Side-chain changes in a nanobody designed against 5-hydroxyisourate hydrolase

The target, 5-hydroxyisourate hydrolase: MSTLSTHILDISTGRPAQGVKIALEREGALVARGVTDDNGRIGELGAGTLAPGRYRLCAEIGEWFAASGRETLYLSAQIDFVIREAAGEHYHLPFLISPGGWSTYRGS

The starting nanobody: QLQLVESGGGLVQAGGSLRLSCTASGSAIAMGWFRQGPGKEREFVAVIDLNTGITYYVDSVKGRFTISRDNAKNTLYLQMNSLKSEDTAVYYCAAWTIGPKLTSYWGKGTRVTVSS

Computed backbone of the complex, before any changes:
Amino acid sequence: MSTLSTHILDISTGRPAQGVKIALEREGALVARGVTDDNGRIGELGAGTLAPGRYRLCAEIGEWFAASGRETLYLSAQIDFVIREAAGEHYHLPFLISPGGWSTYRGS
Amino acid sequence: QLQLVESGGGLVQAGGSLRLSCTASGSAIAMGWFRQGPGKEREFVAVIDLNTGITYYVDSVKGRFTISRDNAKNTLYLQMNSLKSEDTAVYYCAAWTIGPKLTSYWGKGTRVTVSS
């Protein structure tokens, strides 16, 4: 069983993105949700154990930017990824966000 | 600890150009420039996502400033053209890393003064 965490950094301010709603789906079904803390972090999503399979991590960045009066084209940022059968790994999938775009990469 | 060392600041006349440099002691996921003008809070200037190369700028510098990097030297640049008096500020290099947590690092700053 594997574990997942995320961090969200607003690169247009250089500050963590507090209060971003996050959802994690497995095979199209919701398995966890959370909201980023004061440090822009969700330390463990999904009660600490995740089965192998196909996942989608969704961050609701559009409403988050809108709450501070910043316009963006983007409703959400989504990361489709796989957890392998031989896992016992920790997956850290951060978002780097701005009104004009976003990115991710696998962290530690 | 990631260390950031800025250089390239100085006195320049309006309409002139400067290039700022920031050398990082290690790897980062993103780097950028912030500035703090007299009596103002620190504000975002530009950032580059080091994995994708995607850049973002505050509107007031678009078309005048260009952020770039030299991967071989682990060095970030800010090319500042068509400088205006309102660009007068201390410019800070910033970098973000991900280890156990997302961590930000800041340089000591380099002063840019634009005279009219």
């Amino acid at each position: 069983m594997s574990t997942l965490s995320t961090h969200i950094l607003d690169i247009s301010t250089g500050r963590p993105a507090q209060g971003v709603k996050i959802a994690l789906e497995r095979e199209g079904a919701l398995v966890a949700r959370g909201v980023t803390d004061d440090n822009g972090r969700i330390g463990e999503l999904g009660a600490g154990t995740l089965a192998p399979g196909r996942y989608r991590l969704c961050a609701e960045i559009g409403e988050w930017f809108a709450a501070s009066g910043r316009e963006t084209l983007y409703l959400s940022a989504q990361i489709d990824f796989v957890i392998r059968e031989a896992a016992g790994e920790h997956y850290h999938l951060p978002f780097l966000i701005s009104p004009g775009g976003w990115s991710t990469y696998r962290g530690s | 600890q990631l260390q950031l060392v800025e250089s390239g600041g100085g006195l320049v006349q309006a309409g002139g150009s400067l290039r700022l440099s920031c050398t990082a002691s290690g790897s980062a996921i993103a780097m950028g420039w912030f500035r703090q003008g007299p009596g103002k809070e620190r504000e975002f200037v530009a950032v580059i996502d080091l994995n994708t190369g995607i850049t973002y700028y505050v509107d007031s510098v678009k078309g005048r400033f260009t952020i770039s990097r030299d991967n071989a030297k682990n060095t970030l640049y800010l090319q500042m053209n068509s400088l205006k008096s309102e660009d007068t500020a201390v410019y800070y290099c910033a970098a973000w890393t991900i280890g156990p947590k997302l961590t930000s690092y800041w340089g000591k700053g380099t002063r840019v003064t634009v005279s009219s």

Residues are numbered sequentially along each chain, not by an antibody scheme. All structures and changes in binding described here were computed, and none was measured.

The site drew mainly on two stretches of the target, His7 to Pro16 and Pro94 to Tyr105, each part strand and part loop. In the first, binder Leu102 lay against target His7 and Leu9, and binder Trp96 against target Leu9 and Gly14, while binder Phe34, Phe44 and Val47 covered the target's Ile11 to Thr13 loop. Binder Ile29, Asp49, Asn51, Tyr56 and Ile98 met the second stretch. Each variant was made from and compared with the parent, meaning the best design up to that point.

Y56G/W96M was predicted to be deleterious. Binder Tyr56 had rested on target Ile11, Ser98, Gly100 and Gly101, hydrogen bonding to the backbone of the last, and binder Trp96 had covered target Leu9 and Gly14. The variant could not be placed reliably on the target. Losing the whole tyrosine side chain was a plausible cause, but this pair could not separate the two mutations.

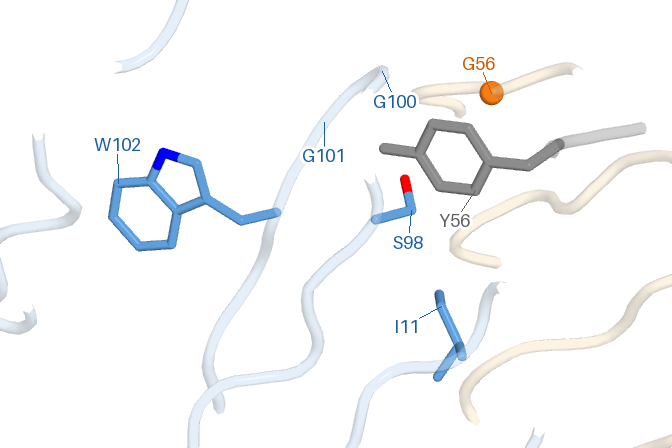
Y56G near target Ile11, Ser98, Gly100 and Gly101, with the old side chain gray, the new one orange and target residues blue. The close-ups each come from a single predicted structure, whose polar contacts are dashed; the text goes by what most predictions agree on, which may be fewer bonds.

I98Q was also predicted to be deleterious. Binder Ile98 had touched Pro94 in a target loop, and with glutamine no dependable binding arrangement emerged. A polar amide may have been a poor partner for the nonpolar proline ring.

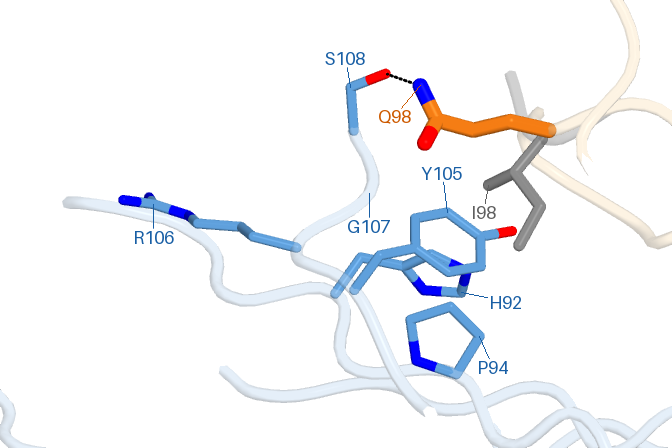
I98Q beside target His92, Pro94 and Tyr105.

For I29W/L102H, the predicted effect was deleterious. Binder Ile29 had sat against target Leu96 and Tyr105, and binder Leu102 against target His7 and Leu9. The new complex was too uncertain to interpret, so either the bulk of tryptophan or the polarity of histidine could have been responsible.

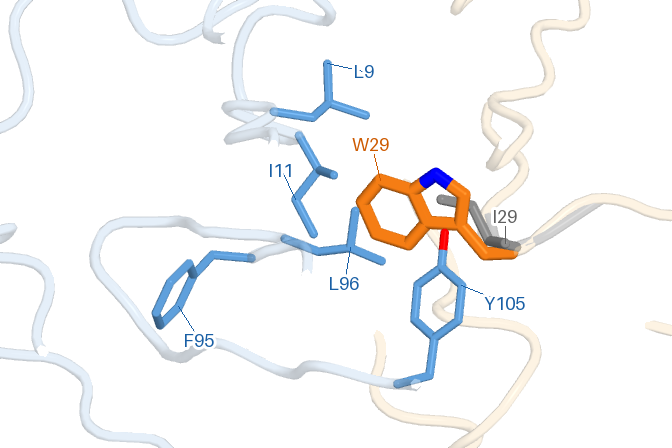
I29W laid onto the parent's pose, near target Leu9, Leu96 and Tyr105.

I98Y came out as deleterious in the prediction. The isoleucine's contact with target Pro94 again gave way to an uncertain placement. Since neither an amide nor an aromatic ring matched it, binder position 98 seemed to prefer a compact aliphatic side chain. The starting design remained the parent.

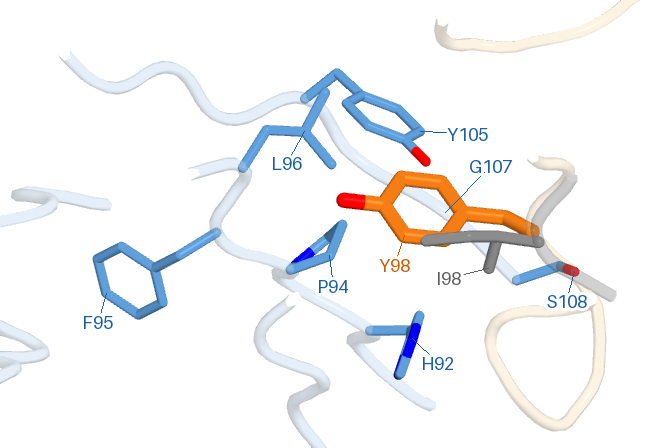
I98Y superimposed on the parent's pose, with target His92, Pro94 and Tyr105.

I29V/L102I was predicted to be strongly beneficial and became the parent. Binder Val29 kept the contacts with target Leu96 and Tyr105, while binder Ile102 held target His7 and Leu9 and added Pro16. Elsewhere, binder Ala30 reached target Ile11, binder Ile98 reached target His7, and binder Trp96 hydrogen bonded to the backbone of target Gly14. Two small changes of shape apparently let the surfaces settle together more closely, though their separate shares were unresolved.

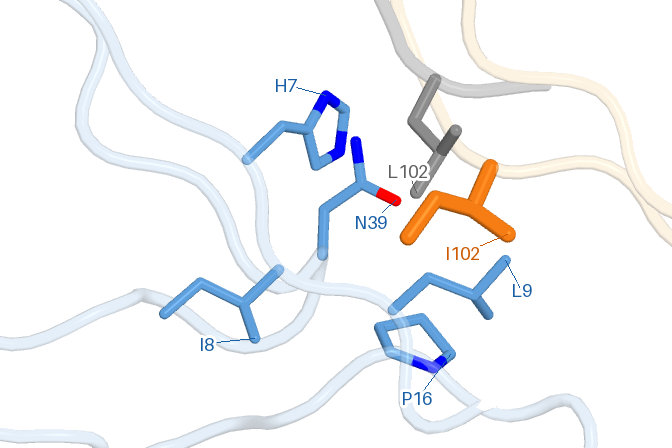
L102I among target His7, Leu9 and Pro16.

G99N was predicted to be deleterious. Binder Gly99 had only grazed target His7 and Arg41. Asparagine formed hydrogen bonds to target His92 and the backbone of target Ser108, but binder Ala30 lost target Ile11. New hydrogen bonds must repay the cost of shedding water, and these may not have offset both that and the loss of glycine's backbone freedom.

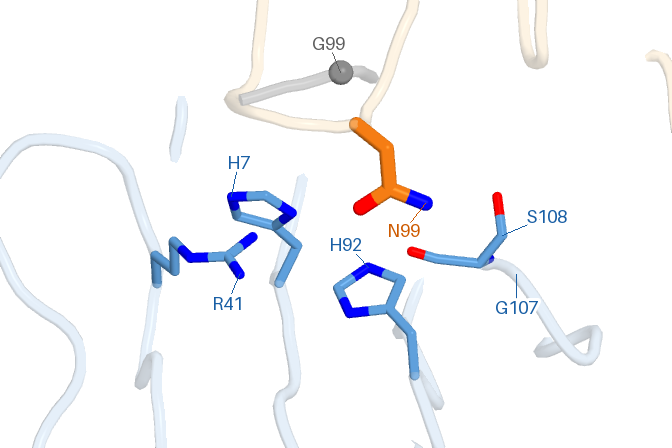
G99N with target His7, Arg41, His92 and Ser108.

The prediction for N51Y was deleterious as well. Both asparagine and tyrosine at binder position 51 lay against target Tyr105, so the larger ring found no new partner. The contacts did not explain the decline.

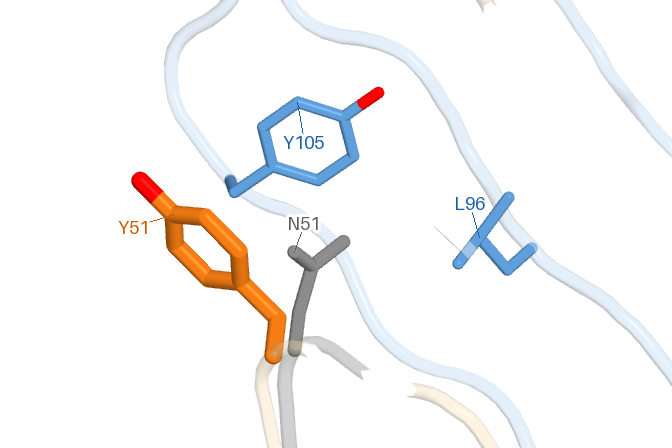
N51Y next to target Leu96 and Tyr105.

T52A, predicted to be beneficial, was carried forward. Binder residue 52 made only glancing contact with target Ser103 before and after. Removing a hydroxyl and a branch at the edge of the interface may have eased the local fit, but no change in contacts showed this.

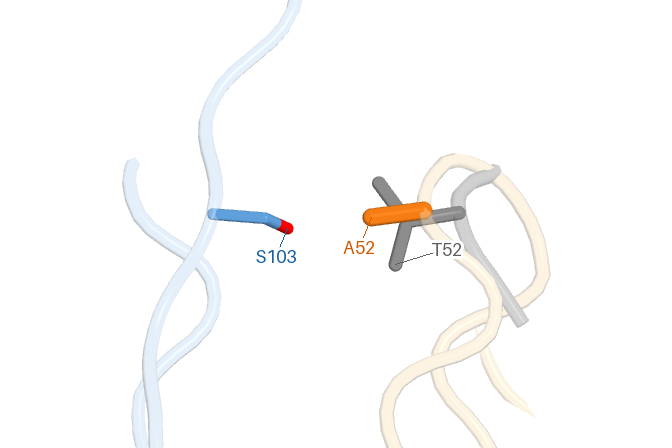
T52A beside target Ser103.

D49S/I54V was predicted to be strongly deleterious. Serine preserved the hydrogen bond from binder position 49 to target Ser103, and binder Asn51 gained one to the backbone of target Thr104. However, binder Ile54 had touched both Gly101 and Trp102 on a target strand, and the shorter valine reached only Gly101. The cost could have come from that lost packing, from removing aspartate's charge, or from both.

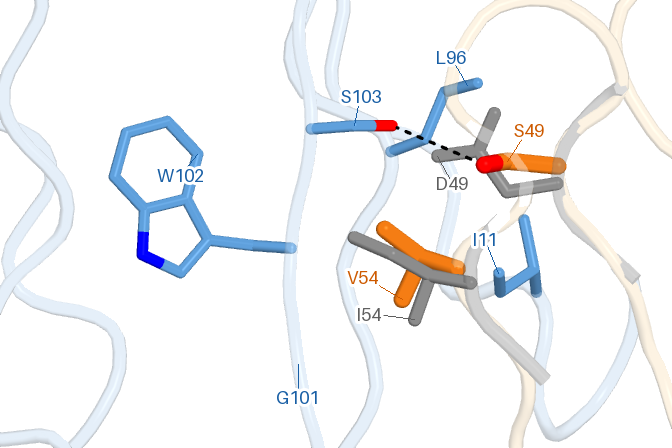
D49S/I54V facing target Gly101, Trp102 and Ser103.

Restoring the starting residue with I102L was predicted to be strongly deleterious. The binder's leucine kept target Leu9 and Pro16 but lost His7. Leucine and isoleucine have the same atoms and differ in where they branch, so this single mutation pointed to a need for a particular shape. It also suggested that isoleucine had contributed to the earlier gain from I29V/L102I.

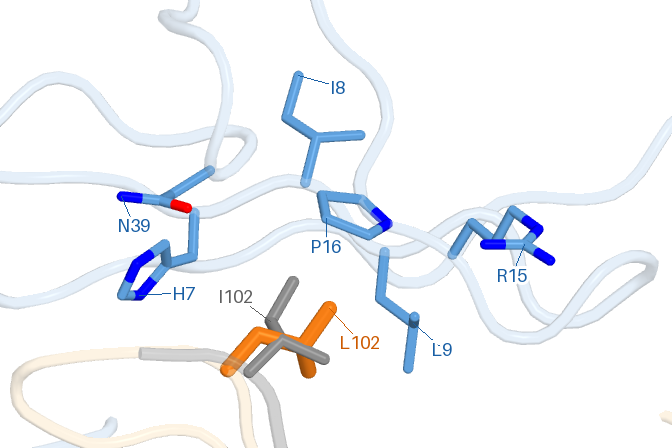
I102L with target His7, Leu9 and Pro16.

W96M on its own was predicted to be strongly beneficial, and this variant became the parent. Methionine gave up tryptophan's hydrogen bond to the target Gly14 backbone, yet stayed against target Leu9 and Gly14 and added Ile11. Binder Asp49 now touched target Leu96, and binder Asn51 hydrogen bonded to target Ser103 and the Thr104 backbone. A flexible nonpolar chain probably fitted this aliphatic patch better than a rigid indole. In hindsight, Y56G looked the likelier liability in Y56G/W96M, although the parent had changed since then.

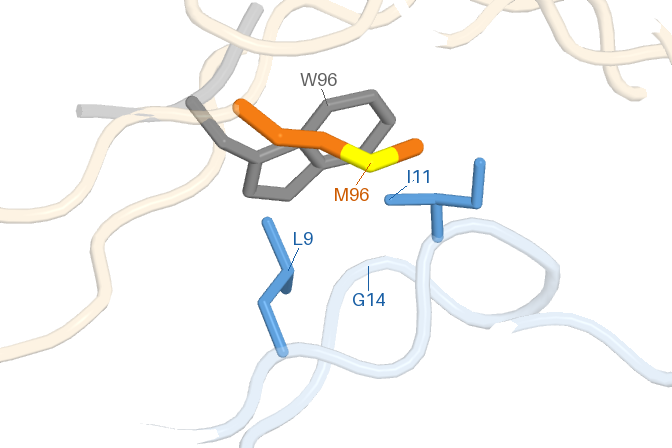
W96M against target Leu9, Ile11 and Gly14.

P100D/I102L had a strongly deleterious predicted effect. Binder residue 100 remained at the fringe of target His7 and Arg41, and this time binder Leu102 retained all of isoleucine's partners. Farther away, binder Asp49 lost target Leu96, and binder Asn51 lost its bonds to target Ser103 and Thr104. Leucine was the natural suspect, perhaps acting through the seating of the whole binder more than through one contact, but a cost from aspartate could not be excluded.

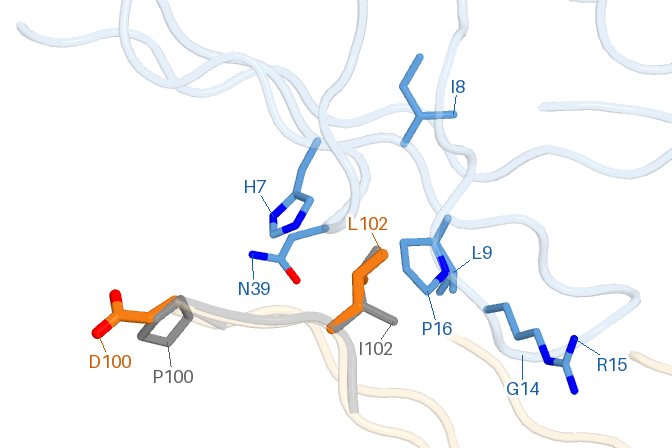
P100D/I102L near target His7, Leu9, Pro16 and Asn39.

V29L was predicted to be neutral, and the parent kept valine. Either side chain lay against target Leu96 and Tyr105, and an added contact between binder Ser104 and target Gly14 brought no evident advantage. Binder position 29 appeared to tolerate modest differences in aliphatic size.

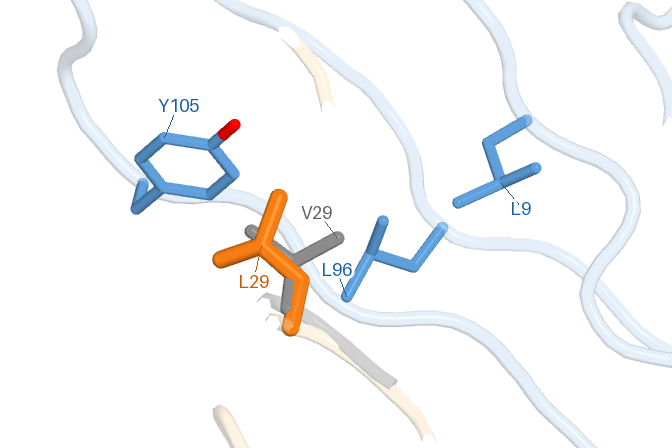
V29L alongside target Leu9, Leu96 and Tyr105.

With M96W/T103E, the prediction was strongly deleterious. Tryptophan recovered its bond to the target Gly14 backbone but lost target Ile11. Binder Ser104 lost its own bond to that backbone, and binder Asn51 lost those to target Ser103 and Thr104. Binder residue 103 had no consistent partner in either form. This largely reversed the changes seen with W96M, implicating tryptophan without clearing glutamate.

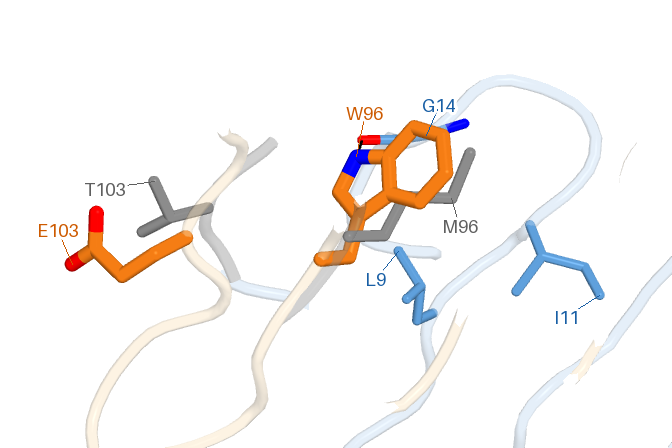
M96W/T103E with target Leu9, Ile11 and Gly14.

Y56T/M96L was predicted to be strongly deleterious. In this parent, binder Tyr56 spanned target Ser12, Ser98, Pro99 and Gly100, whereas threonine reached only Ser98, albeit with a hydrogen bond. Leucine at binder position 96 kept methionine's partners. Binder Asp49 nonetheless lost target Leu96, and binder Asn51 lost its bonds to target Ser103 and Thr104. The reduced coverage at position 56 offered the simplest explanation, although neither mutation was tested alone.

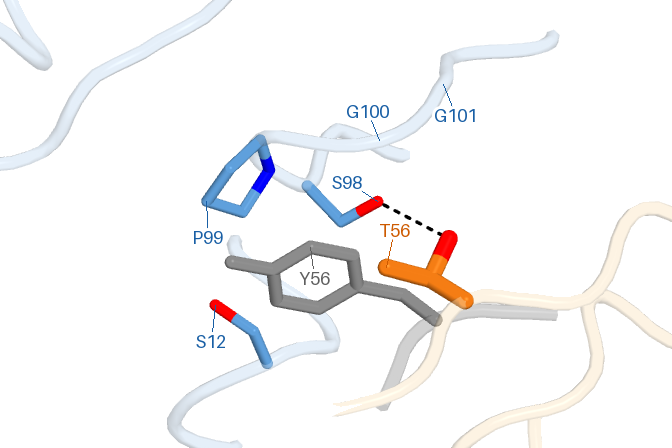
Y56T near target Ser12, Ser98, Pro99 and Gly100.

The single mutation D49N was predicted to be strongly deleterious. Asparagine maintained the hydrogen bond to target Ser103 but no longer touched target Leu96. Serine had also kept that bond in an unfavorable variant, so the charge or geometry of the carboxylate probably mattered beyond the mere presence of a bond.

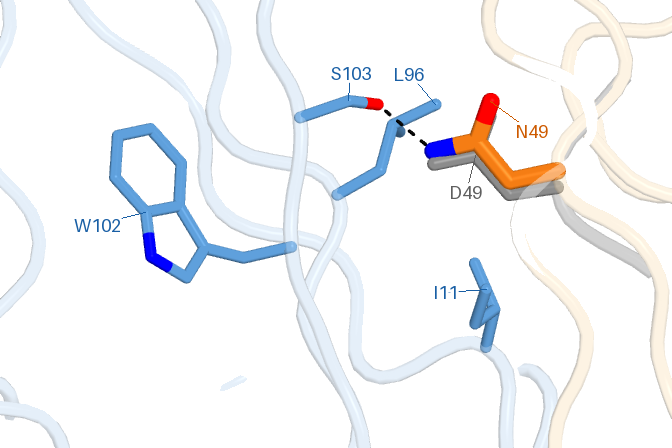
D49N beside target Leu96, Trp102 and Ser103.

V47L/D49I was likewise strongly deleterious in the prediction. Binder Val47 had rested on target Ile11, and binder Asp49 had engaged target Leu96 and Ser103, but the variant yielded no trustworthy complex. Isoleucine's side chain cannot hydrogen bond, and leucine may have crowded target Ile11; either could have contributed.

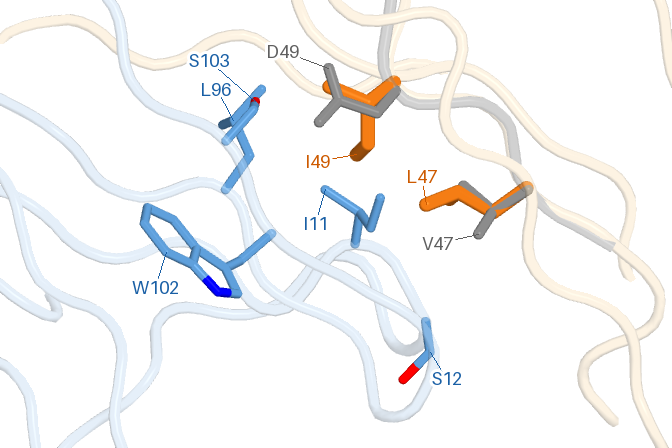
V47L/D49I laid onto the parent's pose, with target Ile11, Leu96 and Ser103.

The best design overall carried I29V/T52A/W96M/L102I. It was predicted to bind far better than the start, and its interface was modelled with confidence.

Its sequence was: QLQLVESGGGLVQAGGSLRLSCTASGSAVAMGWFRQGPGKEREFVAVIDLNAGITYYVDSVKGRFTISRDNAKNTLYLQMNSLKSEDTAVYYCAAMTIGPKITSYWGKGTRVTVSS

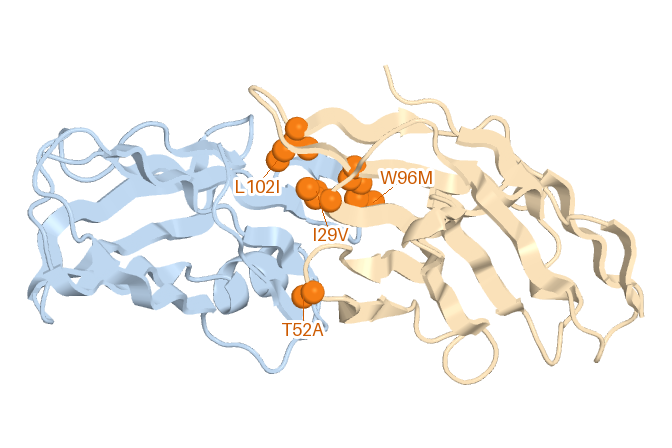
The whole final complex, with the target pale blue, the binder pale orange and side chains that differ from the start as orange spheres.

Against this target, the predictions favored closely fitted nonpolar side chains over target His7, Leu9, Ile11 and Pro16. On the binder, that meant flexible methionine at 96 and isoleucine at 102 and 98, supported by Ala30 and Val47, with Phe34 and Phe44 on the neighboring target loop. Across the rest of the site, they favored binder Asp49 and Asn51 as polar partners for target Ser103 and Thr104, valine or leucine at 29 against target Leu96 and Tyr105, and a small alanine at 52. Binder Tyr56 and Ile54 also appeared worth keeping for their reach, though that evidence came from paired mutations.

The predictions disfavored tryptophan at binder position 96, leucine at 102, glutamine or tyrosine at 98, asparagine at 99, tyrosine at 51 and loss of the carboxylate at 49. They also argued against trading packing for an extra hydrogen bond, since variants that made that exchange fared worse than their parents.